# Lecture Notes: A Nanobody against the Proline-Rich Loops of D-Alanyl-D-Alanine Dipeptidase

## The chemical problem

The target is D-alanyl-D-alanine dipeptidase, an enzyme that splits the dipeptide D-Ala-D-Ala. The binder is a nanobody, a single antibody domain that reaches its target mainly through three loops, CDR1 to CDR3.

The site consists mostly of two target loops. One runs from Pro43 to Asp48; the other, from Leu159 to Pro166, is rich in proline and carries Phe163. Leu88 and Lys95 lie nearby. Such a surface offers greasy patches with few side chains to bond to, but its exposed backbone can still form hydrogen bonds. A binder must therefore match shape and greasiness while satisfying scattered polar groups.

All structures and outcomes here are computed: each round reports a modelled shift in binding, and nothing was measured.

Target sequence: MPIFTRRVRALAVTLAATAGLAVPMPAQAAPSKAFVALSDVAPSILQDIRYDTRHNFVGRRIDGYRQPLCILTRQAAEGLRKAQAELLRQGYTLKVYDCYRPQRAVDHFVRWAKDLADEKMKAEFYPDVAKDRLFADGYIAEKSGHSRGSTMDLTLVRLPPPFQRPYVPGEPLQACFAPRDQRFPDNTVDMGTGYDCFDPLAHTDNPAITGTARQHRDLLRSTMAAAGFRNLPEEWWHFTLNGEPFPDTYFDFPVSRGSLH

Starting nanobody sequence: QVQLQESGGGLVQAGGSLRLSCAASGSTIKNFAVGWYRQAPGKQRELVAVIIAGVTIYADSVKGRFTISRDNAKNTVYLQMDSLRPEDTAVYYCNAQDIQNPTANYWGQGTQVTVSS

In silico complex, binder last:
């Protein structure tokens, strides 16, 4: 079950706010020198920043994305550099879809989920989930680990990267869980679903995922684990740095080079 | 909008050297993943070398003999091929993929390399 504002399940990270403290307010600025653009640390990693485009489950550019950048804590960016070096040896490159996600972007998802008439992207991203269930079923939540700065959504691309045609707003949509040759032709290796697929098939260990898609999910997860990241079991693409530097802060600065200092 | 032109192929004796060039026009390729690929008759196209933001990657069959490099001022990527062998005979192709735009992927038309024994 894909969840954009990842549930902090049995870890009780959200319970740190319940130790007699108020829930932390979103931070409005990046702490000095704590955040970097991924392209400055690991410039070989491909980028396809979906929330700065119309090709996402909402169907428009998301609040808080001002540039198509992957911003991460320095520690997370350095971890991705290590993972990338290993994957390049094997004839793959990483491609990131999202990294730091400002709280205002998460708030946009919440407002969108409550706007039940807006289903323009349903046929691709959540064909089997009623929109009035997105919030209640945990696909949309009020906080996301992405806002802490050490979480990213990513995939593998084989070298040489295959061509990826542009998404055209208004084109006929294909379900994210359709057979590979019927999905939007993302240049990713086959992972069994598209990115941001709100479906149990996106669960990393779903037993229906076999063959090359199973091998690709396993390669991604094992390489990321060796680089110090843990996978979210509900989303094959979602990883978080072990030992996050800001485990309790949900930042709200815009995705822009101007936010980095 | 980017066009790639390979040059520098030809006939060479085994043990010899060639330098291939991939010159880009239309736009800069400094932020592209640029690679050399080859296809021998009856075989599939295979990776030879890739340069991505200064990181170089080589196929095992060419390590230590081939060197990929980039000259951003000339908008050109090179493949220096030393200690050539007959099995290096192929058409060599240049590919460029924009790191930040997944739809920007370009191929050159290829240059023939023939290594005689």
């Amino acid at each position: 079950m894909p969840i954009f504002t990842r549930r902090v399940r049995a870890l009780a990270v959200t319970l740190a706010a319940t130790a007699g403290l108020a829930v932390p307010m979103p931070a409005q600025a990046a702490p000095s020198k704590a955040f970097v653009a991924l392209s400055d640390v690991a410039p070989s990693i491909l980028q396809d920043i979906r929330y700065d485009t119309r090709h996402n489950f909402v169907g428009r550019r998301i609040d808080g994305y001002r540039q198509p950048l992957c911003i991460l804590t320095r520690q997370a960016a350095e971890g991705l550099r290590k993972a990338q070096a290993e994957l390049l040896r094997q004839g793959y490159t990483l491609k990131v879809y999202d990294c730091y996600r400002p709280q205002r972007a998460v708030d946009h998802f919440v407002r969108w989920a409550k706007d039940l008439a807006d289903e323009k992207m349903k046929a691709e991203f959540y064909p089997d989930v009623a929109k009035d269930r997105l919030f209640a079923d945990g696909y949309i939540a009020e906080k996301s680990g992405h806002s802490r700065g050490s979480t990213m959504d990513l995939t593998l691309v084989r070298l040489p990267p295959p061509f990826q045609r542009p998404y055209v707003p208004g084109e006929p949509l294909q379900a994210c869980f359709a057979p590979r040759d019927q999905r939007f032709p993302d240049n990713t290796v086959d992972m069994g679903t598209g990115y941001d697929c709100f479906d149990p098939l996106a669960h990393t260990d779903n037993p229906a995922i076999t063959g090359t898609a199973r091998q690709h999910r396993d390669l991604l997860r094992s390489t990321m684990a060796a680089a110090g990241f843990r996978n979210l079991p509900e989303e094959w693409w979602h990883f978080t740095l072990n030992g996050e530097p800001f485990p309790d802060t949900y930042f709200d600065f815009p995705v822009s080079r101007g936010s980095l200092h | 909008q980017v066009q790639l032109q390979e040059s520098g192929g030809g006939l060479v004796q085994a043990g010899g050297s060639l330098r291939l060039s991939c010159a880009a026009s239309g736009s800069t390729i400094k932020n592209f993943a640029v690679g050399w690929y080859r296809q021998a008759p009856g075989k599939q196209r295979e990776l030879v070398a890739v340069i991505i933001a200064g990181v170089t990657i080589y196929a095992d069959s060419v390590k230590g003999r081939f060197t990929i490099s980039r000259d951003n001022a000339k908008n050109t990527v090179y493949l220096q091929m030393d200690s050539l062998r007959p099995e290096d005979t192929a058409v060599y192709y240049c590919n460029a993929q924009d790191i930040q735009n997944p739809t920007a992927n370009y191929w050159g038309q290829g240059t023939q390399v023939t290594v005689s024994s």

Binder residues are numbered sequentially along the chain, not by an antibody scheme. In the starting model, CDR2 residues Ile52, Ala53 and Ile57 touch target Ser44, Pro43 and Leu88. In CDR3, Ile99 rests against Leu46 and shares a backbone-to-backbone hydrogen bond with Gln47, while Gln97, Pro102, Thr103 and Asn105 cover the stretch from Pro161 to Pro166 and reach Asp48. Framework residues Tyr37 and Trp107 press on Pro160.

Each round tests one or more mutations on the parent, meaning the best design so far.

## Round 1: I52Q + T103L

In the parent, Ile52 in CDR2 sits against target Ser44, and Thr103 in CDR3 lies along Gln164, Arg165 and Pro166. The first mutation makes a greasy residue polar; the second does the reverse.

The pair comes out far behind in the prediction, so the parent stays. The model finds no dependable placement for the variant, leaving no new contacts to interpret. The two mutations were made together, so neither can be blamed alone.

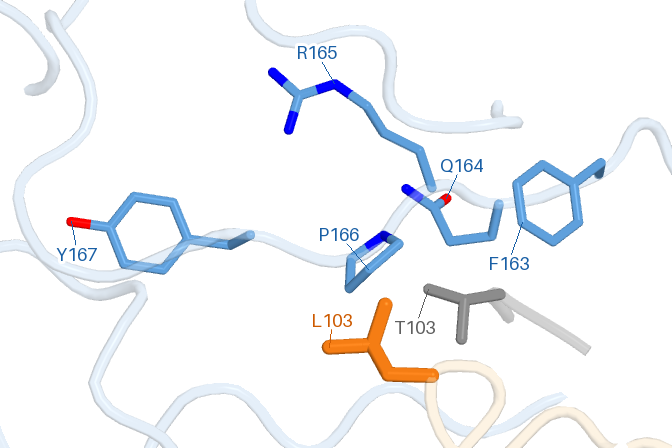
Close-up of T103L near target residues Phe163, Gln164, Arg165 and Pro166, with the old side chain in gray, the new one in orange and the target's residues in blue. Each close-up shows one of several predicted models, with close polar atoms joined by dashes; the text counts only contacts that most of the models share.

## Round 2: I99A + N105T

Both mutations fall in CDR3. Ile99 touches Leu46 and holds the backbone hydrogen bond with Gln47. The side chain of Asn105 bonds to the backbone of Pro161, and the residue also rests on Phe163.

The double mutant comes out far ahead in the prediction and becomes the new parent, carrying Ala99 and Thr105. Ala99 still touches Leu46, adds Ser44 and keeps its backbone bond. Thr105 stays on Phe163 but gives up the bond to Pro161. Elsewhere, Asn31 reaches Pro43, Ala33 meets Pro161 and Pro102 meets Gln47, while Ala53, Ile57 and Thr103 each lose a contact. With gains and losses this mixed, the contacts do not explain so large a change, nor which mutation drives it.

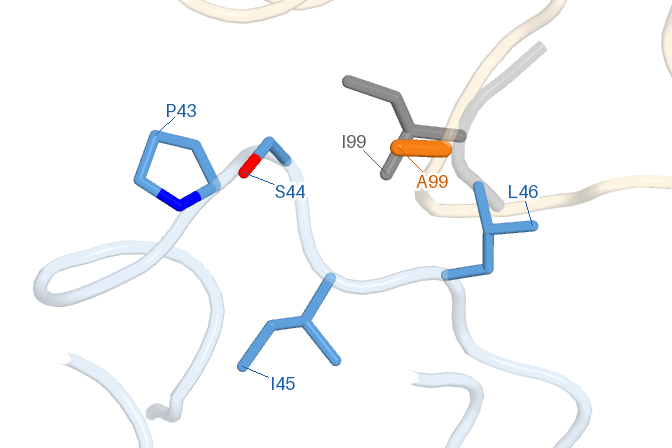
Close-up of I99A beside target residues Pro43, Ser44, Ile45 and Leu46.

## Round 3: A99G

This single mutation removes the last side-chain carbon at position 99, where Ala99 touches Ser44 and Leu46.

It is expected to reduce affinity, and the parent stays. Gly99 keeps the backbone bond with Gln47 but loses both side-chain contacts. Nearby, Gln100 gains Gln47, while Pro102 lets go of it and Thr103 leaves Gln164. A likely reason is that glycine has no side chain to cover the greasy Leu46.

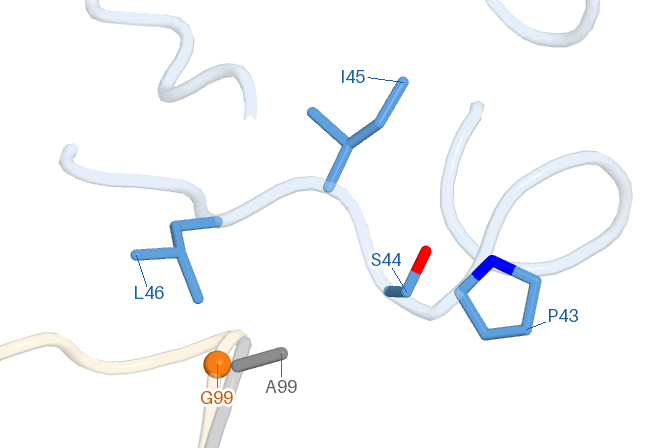
Close-up of A99G beside target residues Pro43, Ser44, Ile45 and Leu46.

## Round 4: A53S + P102Y

Ala53 in CDR2 makes only slight contact with Ser44 and Leu88. Pro102 in CDR3 sits against Gln47 and Gln164, and here gives way to a large aromatic residue.

The prediction puts this pair far behind, so the parent is unchanged. No trustworthy placement emerges, so the contacts cannot say why, or which mutation matters more.

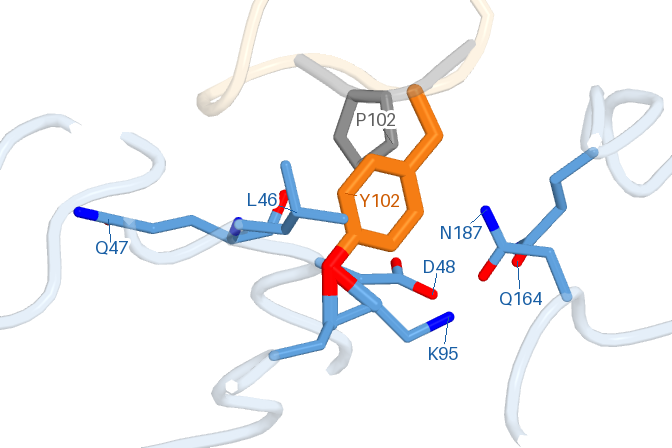
Close-up of P102Y near target residues Leu46, Gln47, Asp48, Lys95, Gln164 and Asn187.

## Round 5: I52H + I57V + Q97I + P102F

Four mutations arrive together. Ile52 touches Ser44 and Leu159, and Ile57 also leans on Leu159. The side chain of Gln97 bonds to the backbone of Pro162, and Pro102 contacts Gln47 and Gln164.

The combination is expected to reduce affinity sharply, and the parent stays. Yet the new contacts are numerous. His52 bonds to the backbone of Ser44 and also touches Leu88 and Leu159. Phe102 spreads over Leu46, Gln47, Asp48, Lys95, Gln164 and Asn187. Against this, Val57 has no steady contact, Thr103 loses Gln164 and Pro166, and Ile97 rests on Pro161 without the former hydrogen bond. That last loss may contribute, since isoleucine's side chain cannot form one. More contact does not guarantee a better prediction.

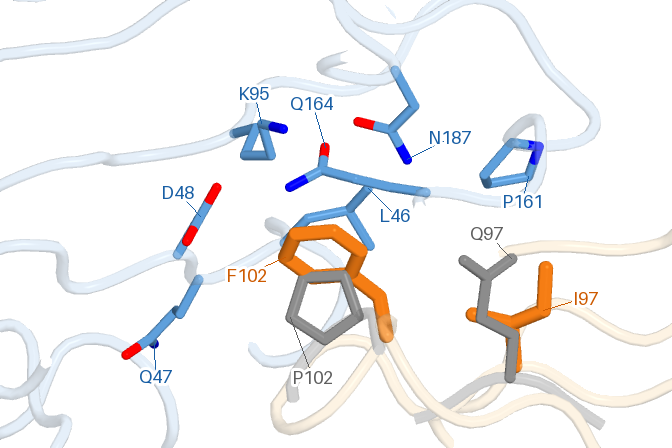
Close-up of P102F and Q97I near target residues Leu46, Gln47, Asp48, Lys95, Pro161, Gln164 and Asn187.

## Round 6: I57Y + Q97E

The same two parent residues are tested with different replacements: Ile57, on Leu159, becomes aromatic, and Gln97, bonded to the backbone of Pro162, becomes negatively charged.

This pair also lands far behind in the prediction, and the parent holds. The model offers no reliable placement. Glutamate is close to glutamine in size but adds a charge, which may suit this spot poorly; the effect of I57Y cannot be separated from it.

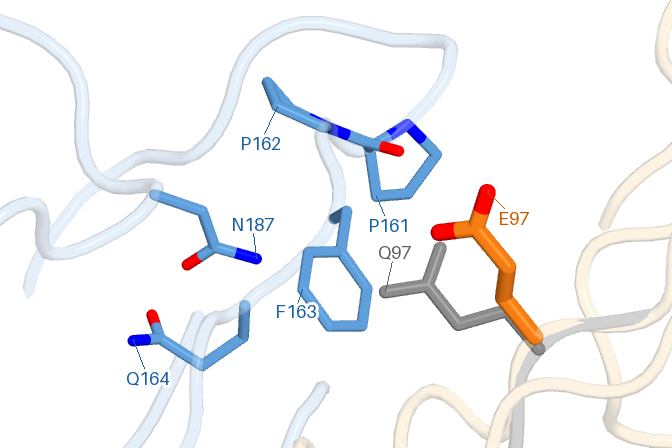
Close-up of Q97E, laid onto the earlier design's pose, near target residues Pro161, Pro162, Phe163, Gln164 and Asn187.

## Round 7: A99F + T105F

Two small CDR3 residues become phenylalanine. Ala99 touches Ser44 and Leu46 and keeps the backbone bond with Gln47; Thr105 rests on Phe163.

Affinity is expected to drop heavily, so the parent remains. Again no dependable placement appears. Two bulky rings may be more than the loop can accommodate, though the model cannot show which one causes the trouble.

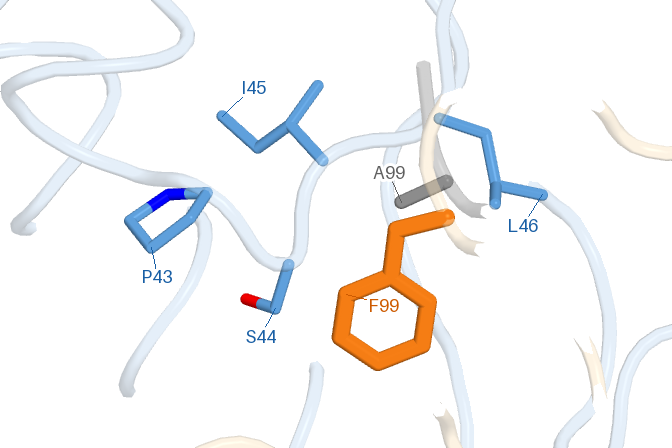
Close-up of A99F beside target residues Pro43, Ser44, Ile45 and Leu46.

## Round 8: A99L + P102R

Ala99, with the contacts just described, becomes a larger greasy residue. Pro102, on Gln47 and Gln164, becomes long and positively charged.

The double mutant falls far behind in the prediction, and the parent is kept. The placement is too uncertain to read. One possible factor is that Arg102 would bring positive charge into the neighborhood of Lys95, but A99L could equally be responsible.

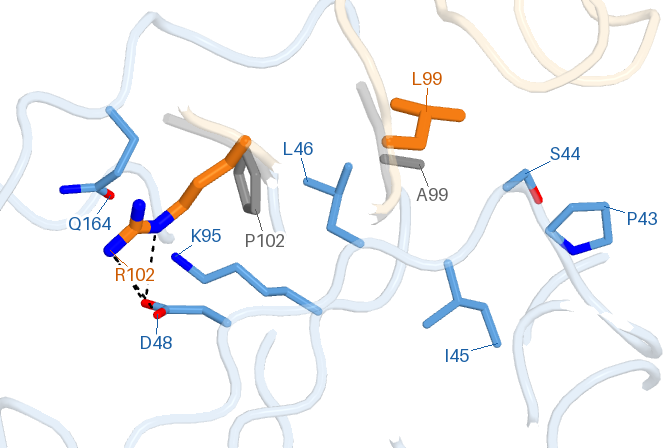
Close-up of A99L and P102R near target residues Pro43, Ser44, Leu46, Asp48, Lys95 and Gln164.

## Round 9: P102V

Position 102 is now tested alone. Pro102 touches Gln47 and Gln164, and valine is a compact, greasy replacement.

The mutation comes out ahead in the prediction, so Val102 joins the parent. It trades the two glutamines for Leu46, Asp48 and Lys95, and Ile57 gains Pro160. A plausible reason is that valine's greasy side chain suits Leu46 and the carbon chain of Lys95.

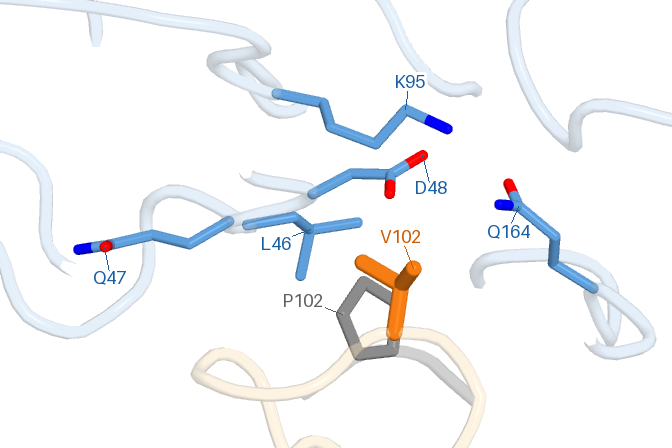
Close-up of P102V near target residues Leu46, Gln47, Asp48, Lys95 and Gln164.

## Round 10: Q100Y

Gln100 in CDR3 touches Ser39, and its side chain bonds to the backbone of Pro43. Tyrosine is larger and aromatic but can still form hydrogen bonds.

It is expected to reduce affinity, and the parent stays. Tyr100 keeps both interactions and adds packing against Pro43 and Gln47, while Ala53 gains Pro43 and Ser44. In exchange, Asn31 loses Pro43, Ile52 loses Leu159 and Ile57 loses Pro160. The bulkier ring may improve its own surroundings at the expense of its neighbors'.

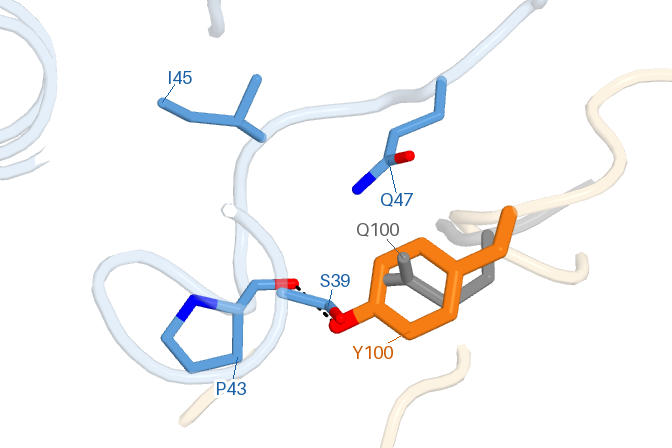
Close-up of Q100Y near target residues Ser39, Pro43, Ile45 and Gln47.

## Round 11: A33V + I57A

Ala33 in CDR1 only grazes Pro161, and Ile57 in CDR2 covers Leu159 and Pro160. One mutation adds greasy bulk; the other removes it.

The pair trails the parent by a wide margin in the prediction and is set aside. Val33 does settle against Pro161, but Ala57 has no steady contact. The loss of greasy cover over Leu159 and Pro160 is the likelier cause, though the pairing leaves some doubt.

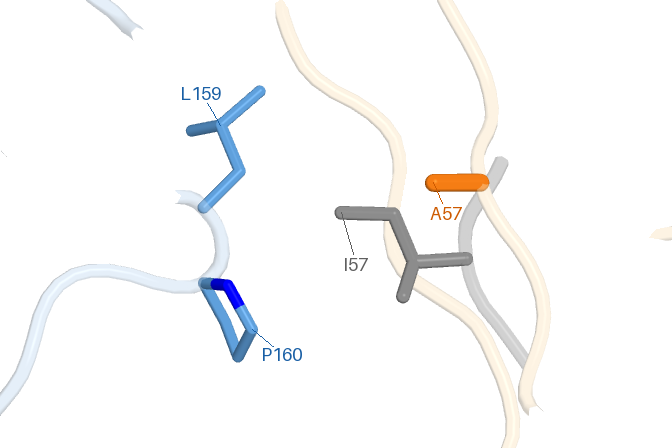
Close-up of I57A beside target residues Leu159 and Pro160.

## Round 12: N101E + V102A

Asn101 makes slight contact with Gln47, while Val102 covers Leu46, Asp48 and Lys95.

This combination is expected to weaken binding greatly, and the parent stands. Glu101 touches Gln47 as lightly as before. Ala102 retains only Asp48, and Ile57 loses Pro160. Alanine is probably too small to fill valine's place, although the new charge at 101 may also matter.

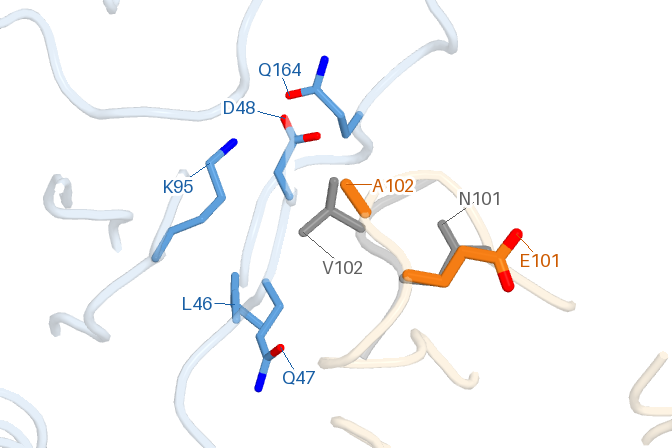
Close-up of V102A and N101E near target residues Leu46, Gln47, Asp48, Lys95 and Gln164.

## Round 13: A33V + A53V + G54D + A99I

Ala33 grazes Pro161, Ala53 makes light contact with Ser44 and Leu88, and Gly54 has no steady contact. Ala99 touches Leu46 and holds the backbone bond with Gln47.

The set comes out ahead in the prediction, and all four mutations enter the parent. Val33 now rests on Pro161, and Val53 on Pro43 and Ser44. Ile99 keeps the same partners as Ala99, and Asp54 still touches nothing steadily. Asn31 loses Pro43 and Ile52 loses Leu159. Added greasy surface at 33 and 53 may help, but no single mutation can claim the gain.

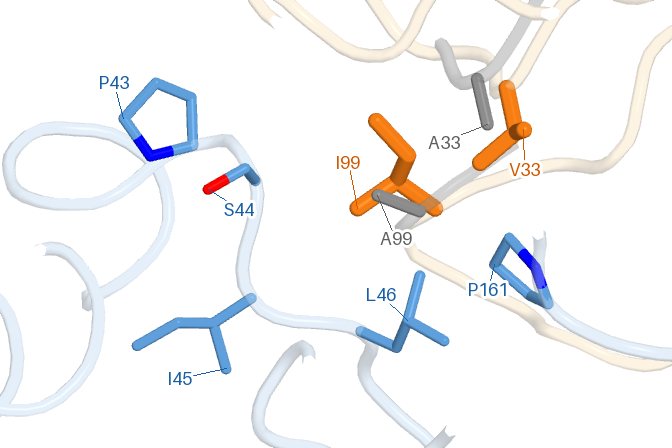
Close-up of A99I and A33V near target residues Pro43, Ser44, Ile45, Leu46 and Pro161.

## Round 14: I52Y

Ile52 touches Ser44. Tyrosine brings a larger, aromatic side chain that can also form hydrogen bonds.

The prediction sees practically no difference, so the parent stays. Tyr52 bonds to the backbone of Ser44 and to Thr93, and also touches Leu46 and Leu159. Meanwhile Val53 loses Pro43 and Val55 loses Leu88. The gains and losses may roughly cancel.

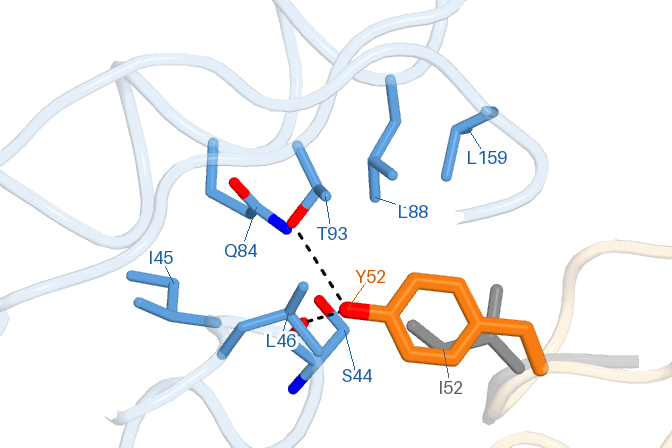
Close-up of I52Y near target residues Ser44, Leu46, Leu88, Thr93 and Leu159.

## The final design

The best design is the parent that emerged from Round 13. It is predicted to bind far better than the start, and its modelled interface is confident. It differs from the start by A33V, A53V, G54D, P102V and N105T; position 99 has returned to its original isoleucine.

Final nanobody sequence: QVQLQESGGGLVQAGGSLRLSCAASGSTIKNFVVGWYRQAPGKQRELVAVIIVDVTIYADSVKGRFTISRDNAKNTVYLQMDSLRPEDTAVYYCNAQDIQNVTATYWGQGTQVTVSS

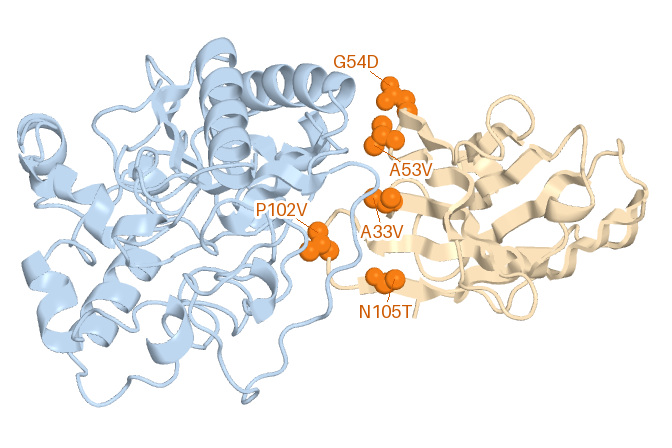
The whole final complex, with the target in pale blue, the binder in pale orange and the side chains that differ from the start as orange spheres.

## What this target wants from a binder

The predictions favor compact, greasy side chains facing the two loops. Position 102 gives the clearest lesson: valine beats proline when tested alone, covering Leu46 and Lys95. Alanine, tyrosine, phenylalanine and arginine all appear in variants that fall far behind, though always with other mutations.

Position 99 needs some side chain over Leu46, since glycine alone is worse than alanine. Alanine and isoleucine both occur in improved designs, while leucine and phenylalanine occur only in poor combinations. The backbone bond with Gln47 is worth preserving, but the glycine variant shows it is not enough.

In CDR2, isoleucine at 57 is the safest choice over Leu159 and Pro160: valine, tyrosine and alanine all sit in strongly disfavored sets. The alanine case is the most telling, because its partner, A33V, later appears in an improved design. Position 52 accepts isoleucine or tyrosine about equally, while valines at 33 and 53 are promising but not proven separately.

Some polar residues deserve protection. Gln97, bonded to the backbone of Pro162, and Gln100, bonded to the backbone of Pro43, are best kept, with firmer evidence for Gln100 because it was tested alone. Thr103 suits the stretch from Gln164 to Pro166, and threonine at 105 is compatible with improvement, though its own share is unknown.

What the predictions advise against is extra bulk or charge in CDR3, and trimming greasy side chains that already cover the loops. Counting contacts is a poor guide: larger residues often gained their own at their neighbors' expense.